Designing a minibinder against the phosphohistidine phosphatase SixA

This site on SixA from Planctomycetaceae mixes acidic loops and exposed backbone with a few nonpolar side chains. Its polar groups are well served by water, so a binder must compensate for the water it displaces. All structures and outcomes here are computed, and experiments could show different effects on binding.

Target sequence: MELIIIRHGKAENAGVVPGGDSARPLTEHGSHQFRKVAKWIGKHQSAPDLILHSPLVRTTQTAQILRDVVELDDDLCCPQNWLGFGLNLDALISHVRSTACERIAVVAHMPDVARCTADLIGGGAITFKPGNAACIQFDSLIGIGQGSLKWHLSAPLF

Starting binder: SRMERFAERFGDEFPEFRDTMRRILDEFADIERNREDAAERAAALIESVEAALARVAEAGARATDARQRQLLALGEQFLRVIRHRLKRLARQ

Here is the predicted structure of the unmutated complex.
Amino acid sequence: MELIIIRHGKAENAGVVPGGDSARPLTEHGSHQFRKVAKWIGKHQSAPDLILHSPLVRTTQTAQILRDVVELDDDLCCPQNWLGFGLNLDALISHVRSTACERIAVVAHMPDVARCTADLIGGGAITFKPGNAACIQFDSLIGIGQGSLKWHLSAPLF
Amino acid sequence: SRMERFAERFGDEFPEFRDTMRRILDEFADIERNREDAAERAAALIESVEAALARVAEAGARATDARQRQLLALGEQFLRVIRHRLKRLARQ
């Protein structure tokens, strides 16, 4: 099975829109850059069966761009509160172990995306700029140190 | 497969859904293996999947045990994934 860990695209600064941090939307540039990442994922046969995302506006918008590009059904793009506030790696592992999905994308935040990626592949430092993604392959059950880094898409490499 | 293991676990916990899940998964797997009339067969199976999804969702809304509610939500997700793949096959 494969897990694609995604940092949301570049968002507007605080105070640009009402509603505080949780309401900060993607910038136009952030949306365009992440659409390129999503197209790469679709073209390289990495389209997820399920998209889970933090409920914040910027992570929701990022997940919706991926959903639309890979043509995934709307009800397979699901908000998860445990992705939004200090991502619980045990909750992620438990969820993935419980599902039948073969490829899952999760859209979340720094520093959580870097920490979870490093922990799952057994260490190291993985850079996540806005809109970056890493794919982790598990030949057996998902667990700490059990993943192999299949690819890391570090924009702007295009 | 992860789908087969899930369907077995789900049917063990919810015997009332065992035959429905097994039938859906078996027909889905056969459509993927034998592509003759796959679009027509997929369109027909979507109706069975929608009916099963409604039953599982109703059971989830009624469940009071947190573990059972979680597994029923995963059952809905399982059926939505199958429905999604069937929709792609039906468009051939």

The binder meets the target with helices 1 and 4. Each design makes substitutions in the template, meaning the best binder so far, and is compared with it.

1. R2L/F6R changes helix 1. Binder Arg2 lies against target Met1, Ala100 and Glu102 and hydrogen-bonds to the backbone of Val96, Thr99 and Cys101, while binder Phe6 touches target Ala100. The pair is predicted to destabilize the complex strongly. Arg6 still meets target Ala100, but Leu2 only grazes it. Leucine's side chain cannot donate hydrogen bonds, which probably contributes.

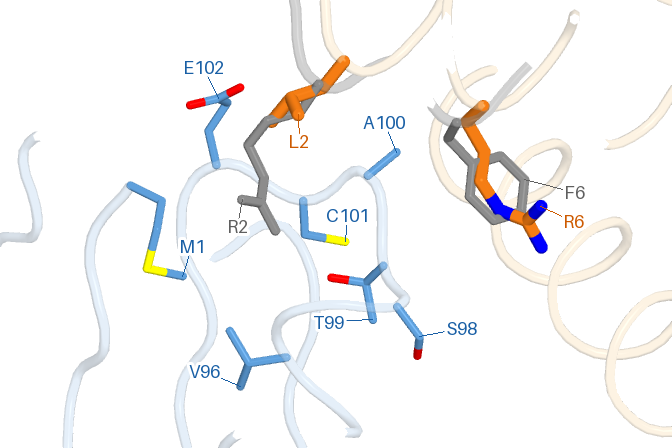
R2L/F6R near target Val96 and Ser98 to Glu102, with old side chains gray, new ones orange and target residues blue. Only one of the repeated predictions is pictured each time, with dashes for its possible hydrogen bonds; some don't hold up in repeat predictions, and the text doesn't count them.

2. A44E/H84N replaces Ala44, which has no lasting target contact, and His84, which touches target Leu72, Asp73 and Leu76 and hydrogen-bonds to Asp73. Predicted stability is essentially unchanged, and the template stays. Asn84 keeps those neighbors and bonds to the target's Asp73 backbone, suggesting that a smaller polar residue suffices.

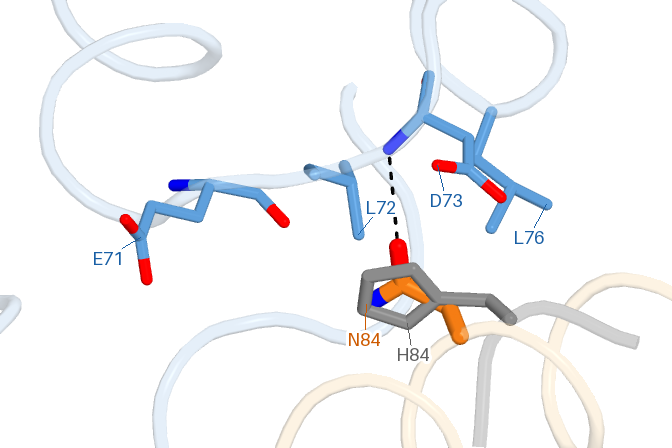
H84N beside target Leu72, Asp73 and Leu76.

3. E13R/L74Y alters Glu13, outside the interface, and Leu74, which rests on target Ser98. This design is predicted to stabilize the complex and becomes the template. Tyr74 also reaches target His95 and Thr99. Its broad ring may cover this surface better, although its effect cannot be separated from that of E13R.

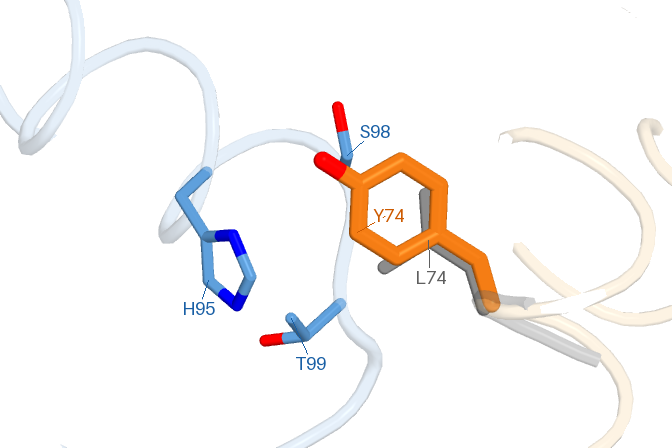
L74Y with target His95, Ser98 and Thr99.

4. R2E/R88E reverses the charges of Arg2, with its bonds to the target backbone, and Arg88, which brushes target Val70 and Glu71. Strong destabilization is predicted. Glu2 retains only target Ala100, and Glu88 has no steady partner. A likely cause is that carboxylates cannot donate hydrogen bonds to backbone carbonyls and suit acidic surroundings poorly.

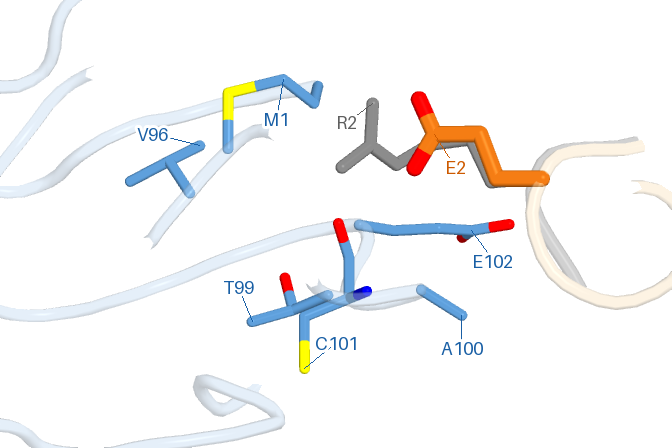
R2E among target Met1, Val96 and Thr99 to Glu102.

5. F6I/Q77E/R91H changes Phe6 on target Ala100, Gln77 on target Leu50, and Arg91, which skims target Glu71. Together they are predicted to destabilize the complex. Ile6 touches target Thr99 and Ala100, Glu77 gains hydrogen bonds to target His95 and Thr99, and His91 disengages. Binder Arg2 and Tyr74 lose some packing, which may outweigh the gains.

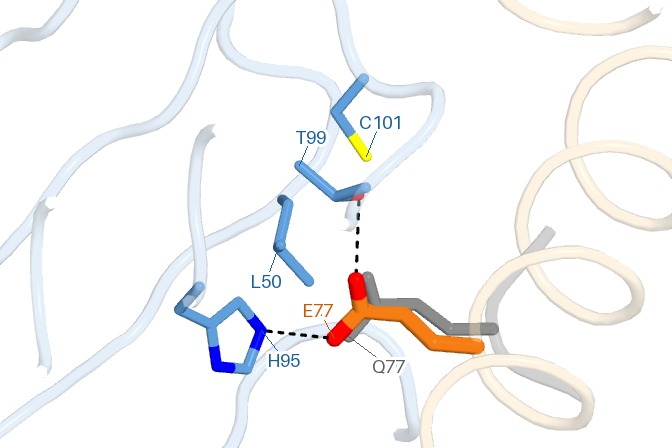
Q77E near target Leu50, His95 and Thr99.

6. E36R/Q70E replaces a loop residue and a helix 4 residue, neither in steady contact with the target. The substitutions are predicted to stabilize the complex, and both enter the template. Neither new side chain engages the target, though binder Tyr74 gains a hydrogen bond to target His95. The contacts offer no direct explanation.

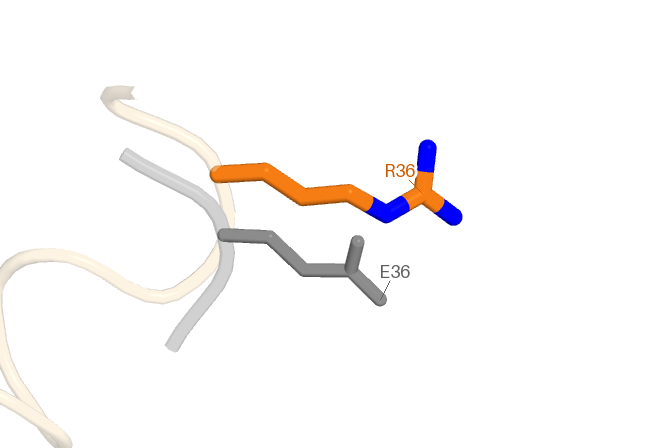
E36R, with no target residue near enough to draw.

7. R80N/R91Y removes Arg80, which touches target Asp75 and Leu76 and forms a salt bridge with Asp75, along with Arg91, now without a partner. The prediction is a strongly destabilized complex. Asn80 keeps the packing but loses the bridge, and Tyr91 stays unengaged. Less positive charge beside the acidic loop may be responsible.

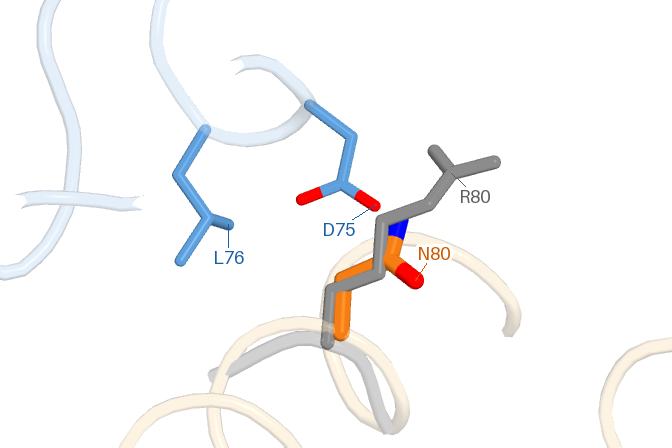
R80N beside target Asp75 and Leu76.

8. F6G/H84R/R85H alters Phe6 on target Ala100, His84 against target Leu72, Asp73 and Leu76, and Arg85, salt-bridged to target Asp49. This combination is predicted to destabilize the complex greatly. The binder cannot be placed reliably, so its new contacts are unknown. Glycine removes packing and tends to weaken helices, but any of the substitutions could contribute.

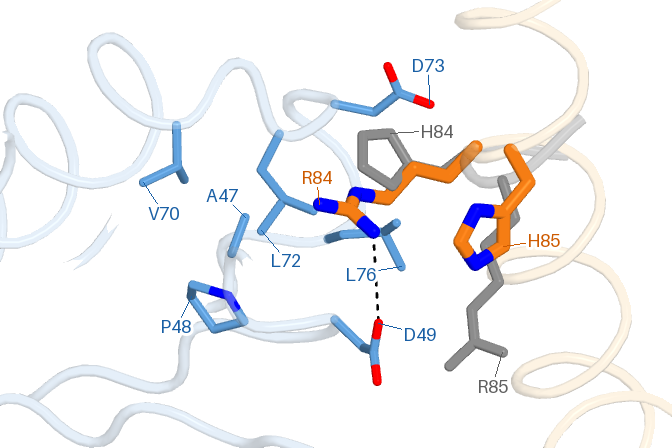
H84R/R85H with target Asp49, Leu72, Asp73 and Leu76.

9. F6Q/Y74F/R85W changes the same Phe6 and Arg85, plus Tyr74, which hydrogen-bonds to target His95. A large destabilization is predicted, again without a dependable binding geometry. Phenylalanine lacks tyrosine's hydroxyl and tryptophan cannot form a salt bridge, so lost polar interactions are one possible cause.

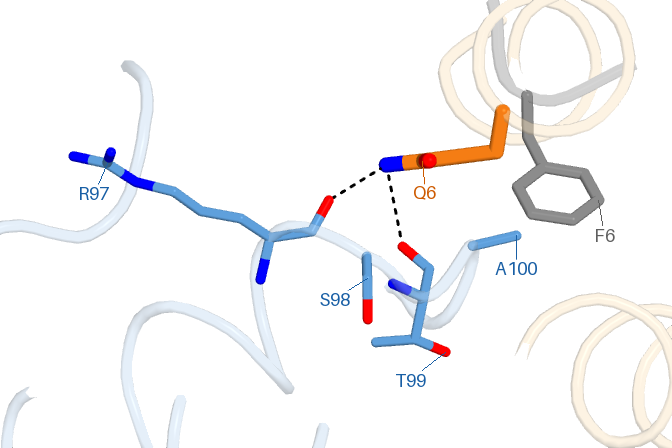
F6Q near target Arg97 to Ala100.

10. Q77H/V81I/K87R involves Gln77 on target Leu50, Val81 lightly touching target Asp49, Leu76 and Cys101, and Lys87 paired with target Asp73. The design is predicted to destabilize the complex strongly. Arg87 keeps the salt bridge and Ile81 meets target Cys101, but His77 makes only glancing contacts and binder Tyr74 loses its hydrogen bond. The new shapes at 77 and 81 may fit poorly.

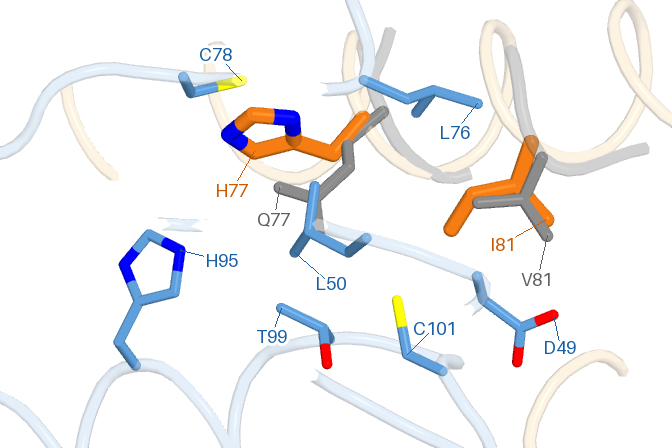
Q77H/V81I among target Leu50, Leu76, His95 and Cys101.

11. R2E/R80L replaces the backbone-binding Arg2 and also Arg80, a partner of target Asp75. These substitutions are predicted to destabilize the complex. Glu2 touches target Ala100 and Glu102 without the backbone bonds, and Leu80 packs without the bridge. Those losses probably matter, though the contacts do not explain why the penalty is milder than in designs 4 and 7.

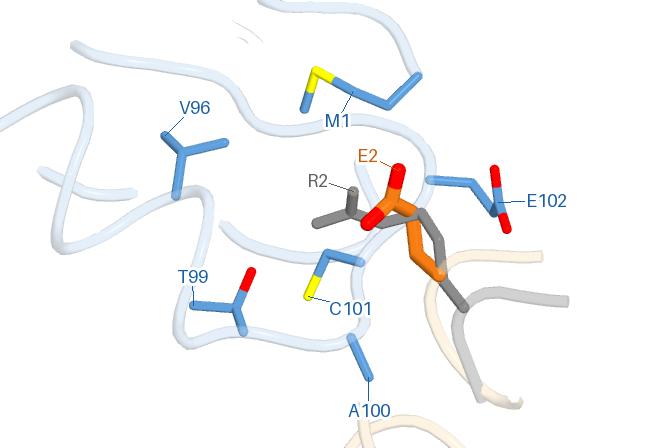
R2E beside target Val96, Ala100 and Glu102.

12. R2Y/R85Y/R88N exchanges Arg2 at its backbone site, Arg85 at target Asp49, and Arg88, now bonded to the backbone of target Val70. The complex is predicted to be greatly destabilized. Tyr2 merely rests on target Met1 and Ala100, Tyr85 hydrogen-bonds to target Asp49, and Asn88 loses contact. These neutral residues apparently cannot replace the arginines' charged donor groups.

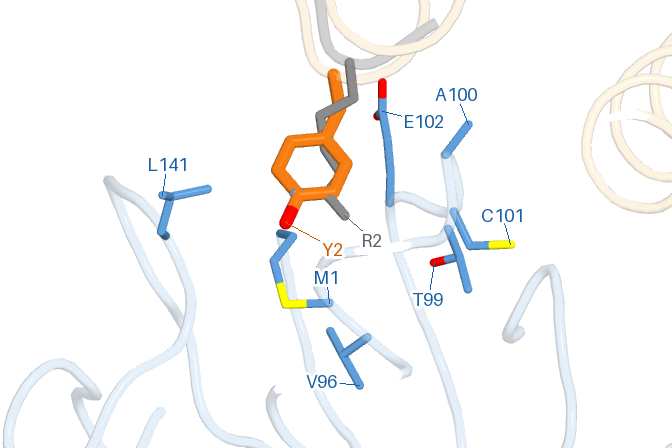
R2Y with target Met1, Val96 and Thr99 to Glu102.

13. M3F/R85E changes Met3, which grazes target Ala100, and Arg85, paired with target Asp49. Destabilization is the predicted result. Phe3 sits more fully against target Ala100, while Glu85 finds no partner. Turning a favorable charge pair into two acids probably costs more than the packing returns.

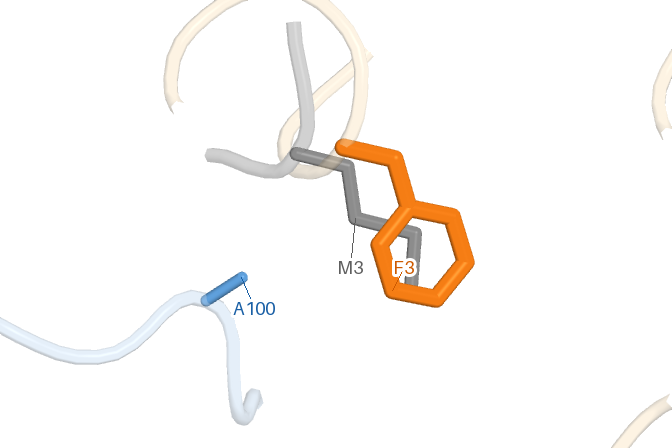
M3F beside target Ala100.

14. E40A/Q77E/K87R alters Glu40, off the interface, Gln77 on target Leu50, and Lys87, bridged to target Asp73. The set is predicted to stabilize the complex and becomes the template. Glu77 adds hydrogen bonds to target His95 and Thr99, and Arg87 keeps the bridge. Binder Tyr74 loses its hydrogen bond, and binder Arg80 trades its bridge for a bond to the target's Asp75 backbone. Glutamate, a good acceptor, plausibly helps, although design 5 shows that its companions matter.

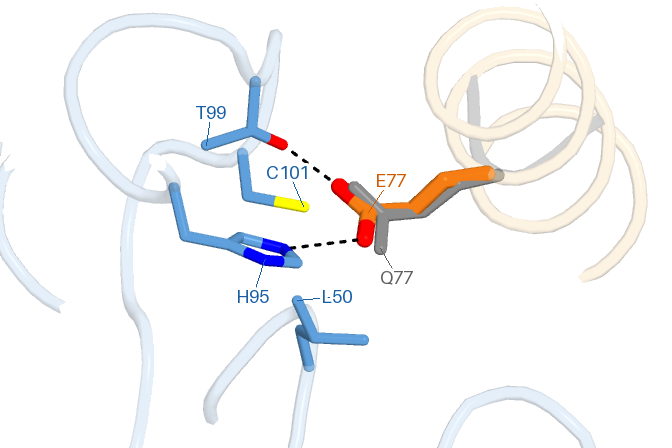
Q77E with target Leu50, His95, Thr99 and Cys101.

15. E77Q/R83F replaces Glu77, bonded to target His95 and Thr99, and Arg83, salt-bridged to target Asp75. This is predicted to destabilize the complex strongly. Gln77 keeps only target Leu50, and Phe83 just reaches target Asp73. Both polar losses may count, even though binder Tyr74 and Arg80 recover their earlier interactions.

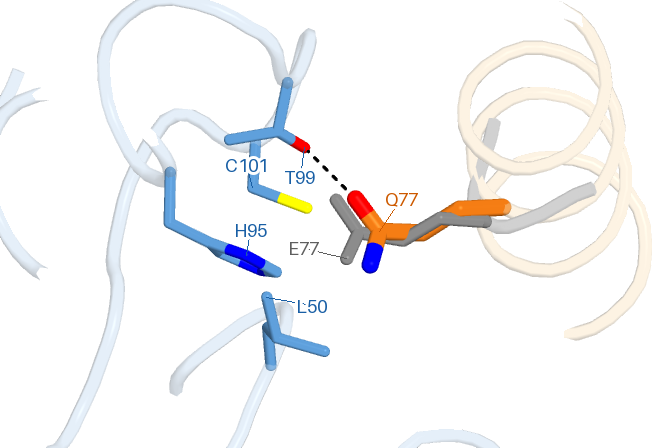
E77Q near target Leu50, His95 and Thr99.

16. R2K/Y74H/R87E changes Arg2 at its backbone site, Tyr74 on target His95 and Ser98, and Arg87, paired with target Asp73. Severe destabilization of the complex is predicted. Lys2 preserves the backbone bonds and His74 the packing, whereas Glu87 puts negative charge beside target Asp73. That repulsion is the likeliest cause, though it is not tested alone.

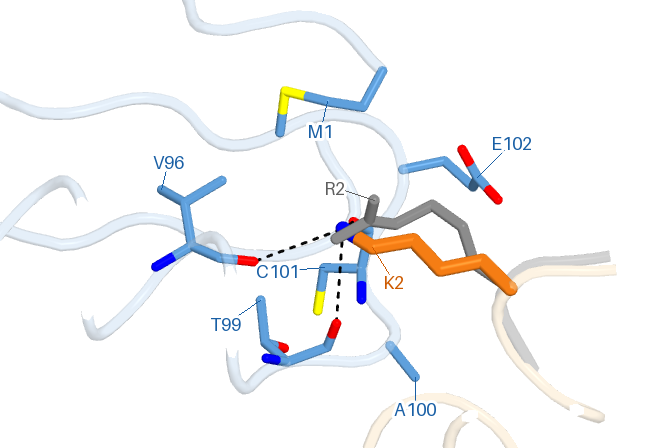
R2K among target Val96, Thr99 and Cys101.

17. F17L/H84N/R88K replaces Phe17, outside the interface, His84, bonded to target Asp73, and Arg88, now salt-bridged to target Glu71. The design is predicted to leave the complex about as stable, so the template is kept. Asn84 and Lys88 bond to the target backbone at Asp73 and Val70, respectively, perhaps offsetting the interactions they replace.

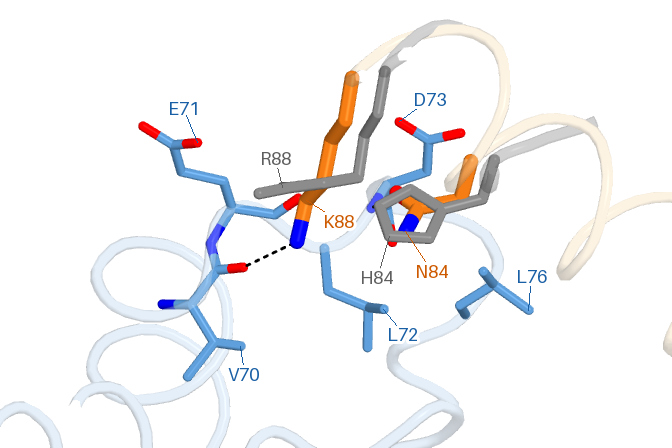
H84N/R88K beside target Val70 to Asp73 and Leu76.

Design 14 is the best overall. It carries E13R/E36R/E40A/Q70E/L74Y/Q77E/K87R and is predicted to form a far more stable complex than the starting binder, with a confidently modelled interface.

Final binder: SRMERFAERFGDRFPEFRDTMRRILDEFADIERNRRDAAARAAALIESVEAALARVAEAGARATDARQRELLAYGEEFLRVIRHRLRRLARQ

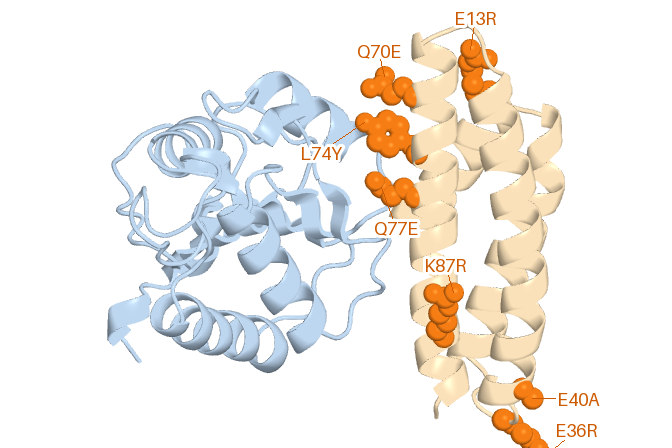
The final complex, with the target pale blue, the binder pale orange and side chains that differ from the start as orange spheres.

On binder helix 1, the predictions favor a long, positive hydrogen-bond donor at position 2, where arginine engages the backbone of target Val96, Thr99 and Cys101. Binder Phe6, joined by Phe78 from helix 4, supplies nonpolar cover for target Ala100. Near target His95, the favored combination is a broad tyrosine ring at binder position 74 and a glutamate acceptor at 77.

Further along helix 4, the predictions favor positive side chains facing the target's acids: binder Arg80 and Arg83 at target Asp75, Arg85 at Asp49, Arg87 at Asp73 and Arg88 at Glu71. Lysine appears tolerated at 88, and position 84 accepts histidine or asparagine. They disfavor designs that lose the backbone bonds from position 2 or that neutralize or reverse this row of charges, even when packing survives. Because the substitutions come in groups, each single-position preference remains an inference.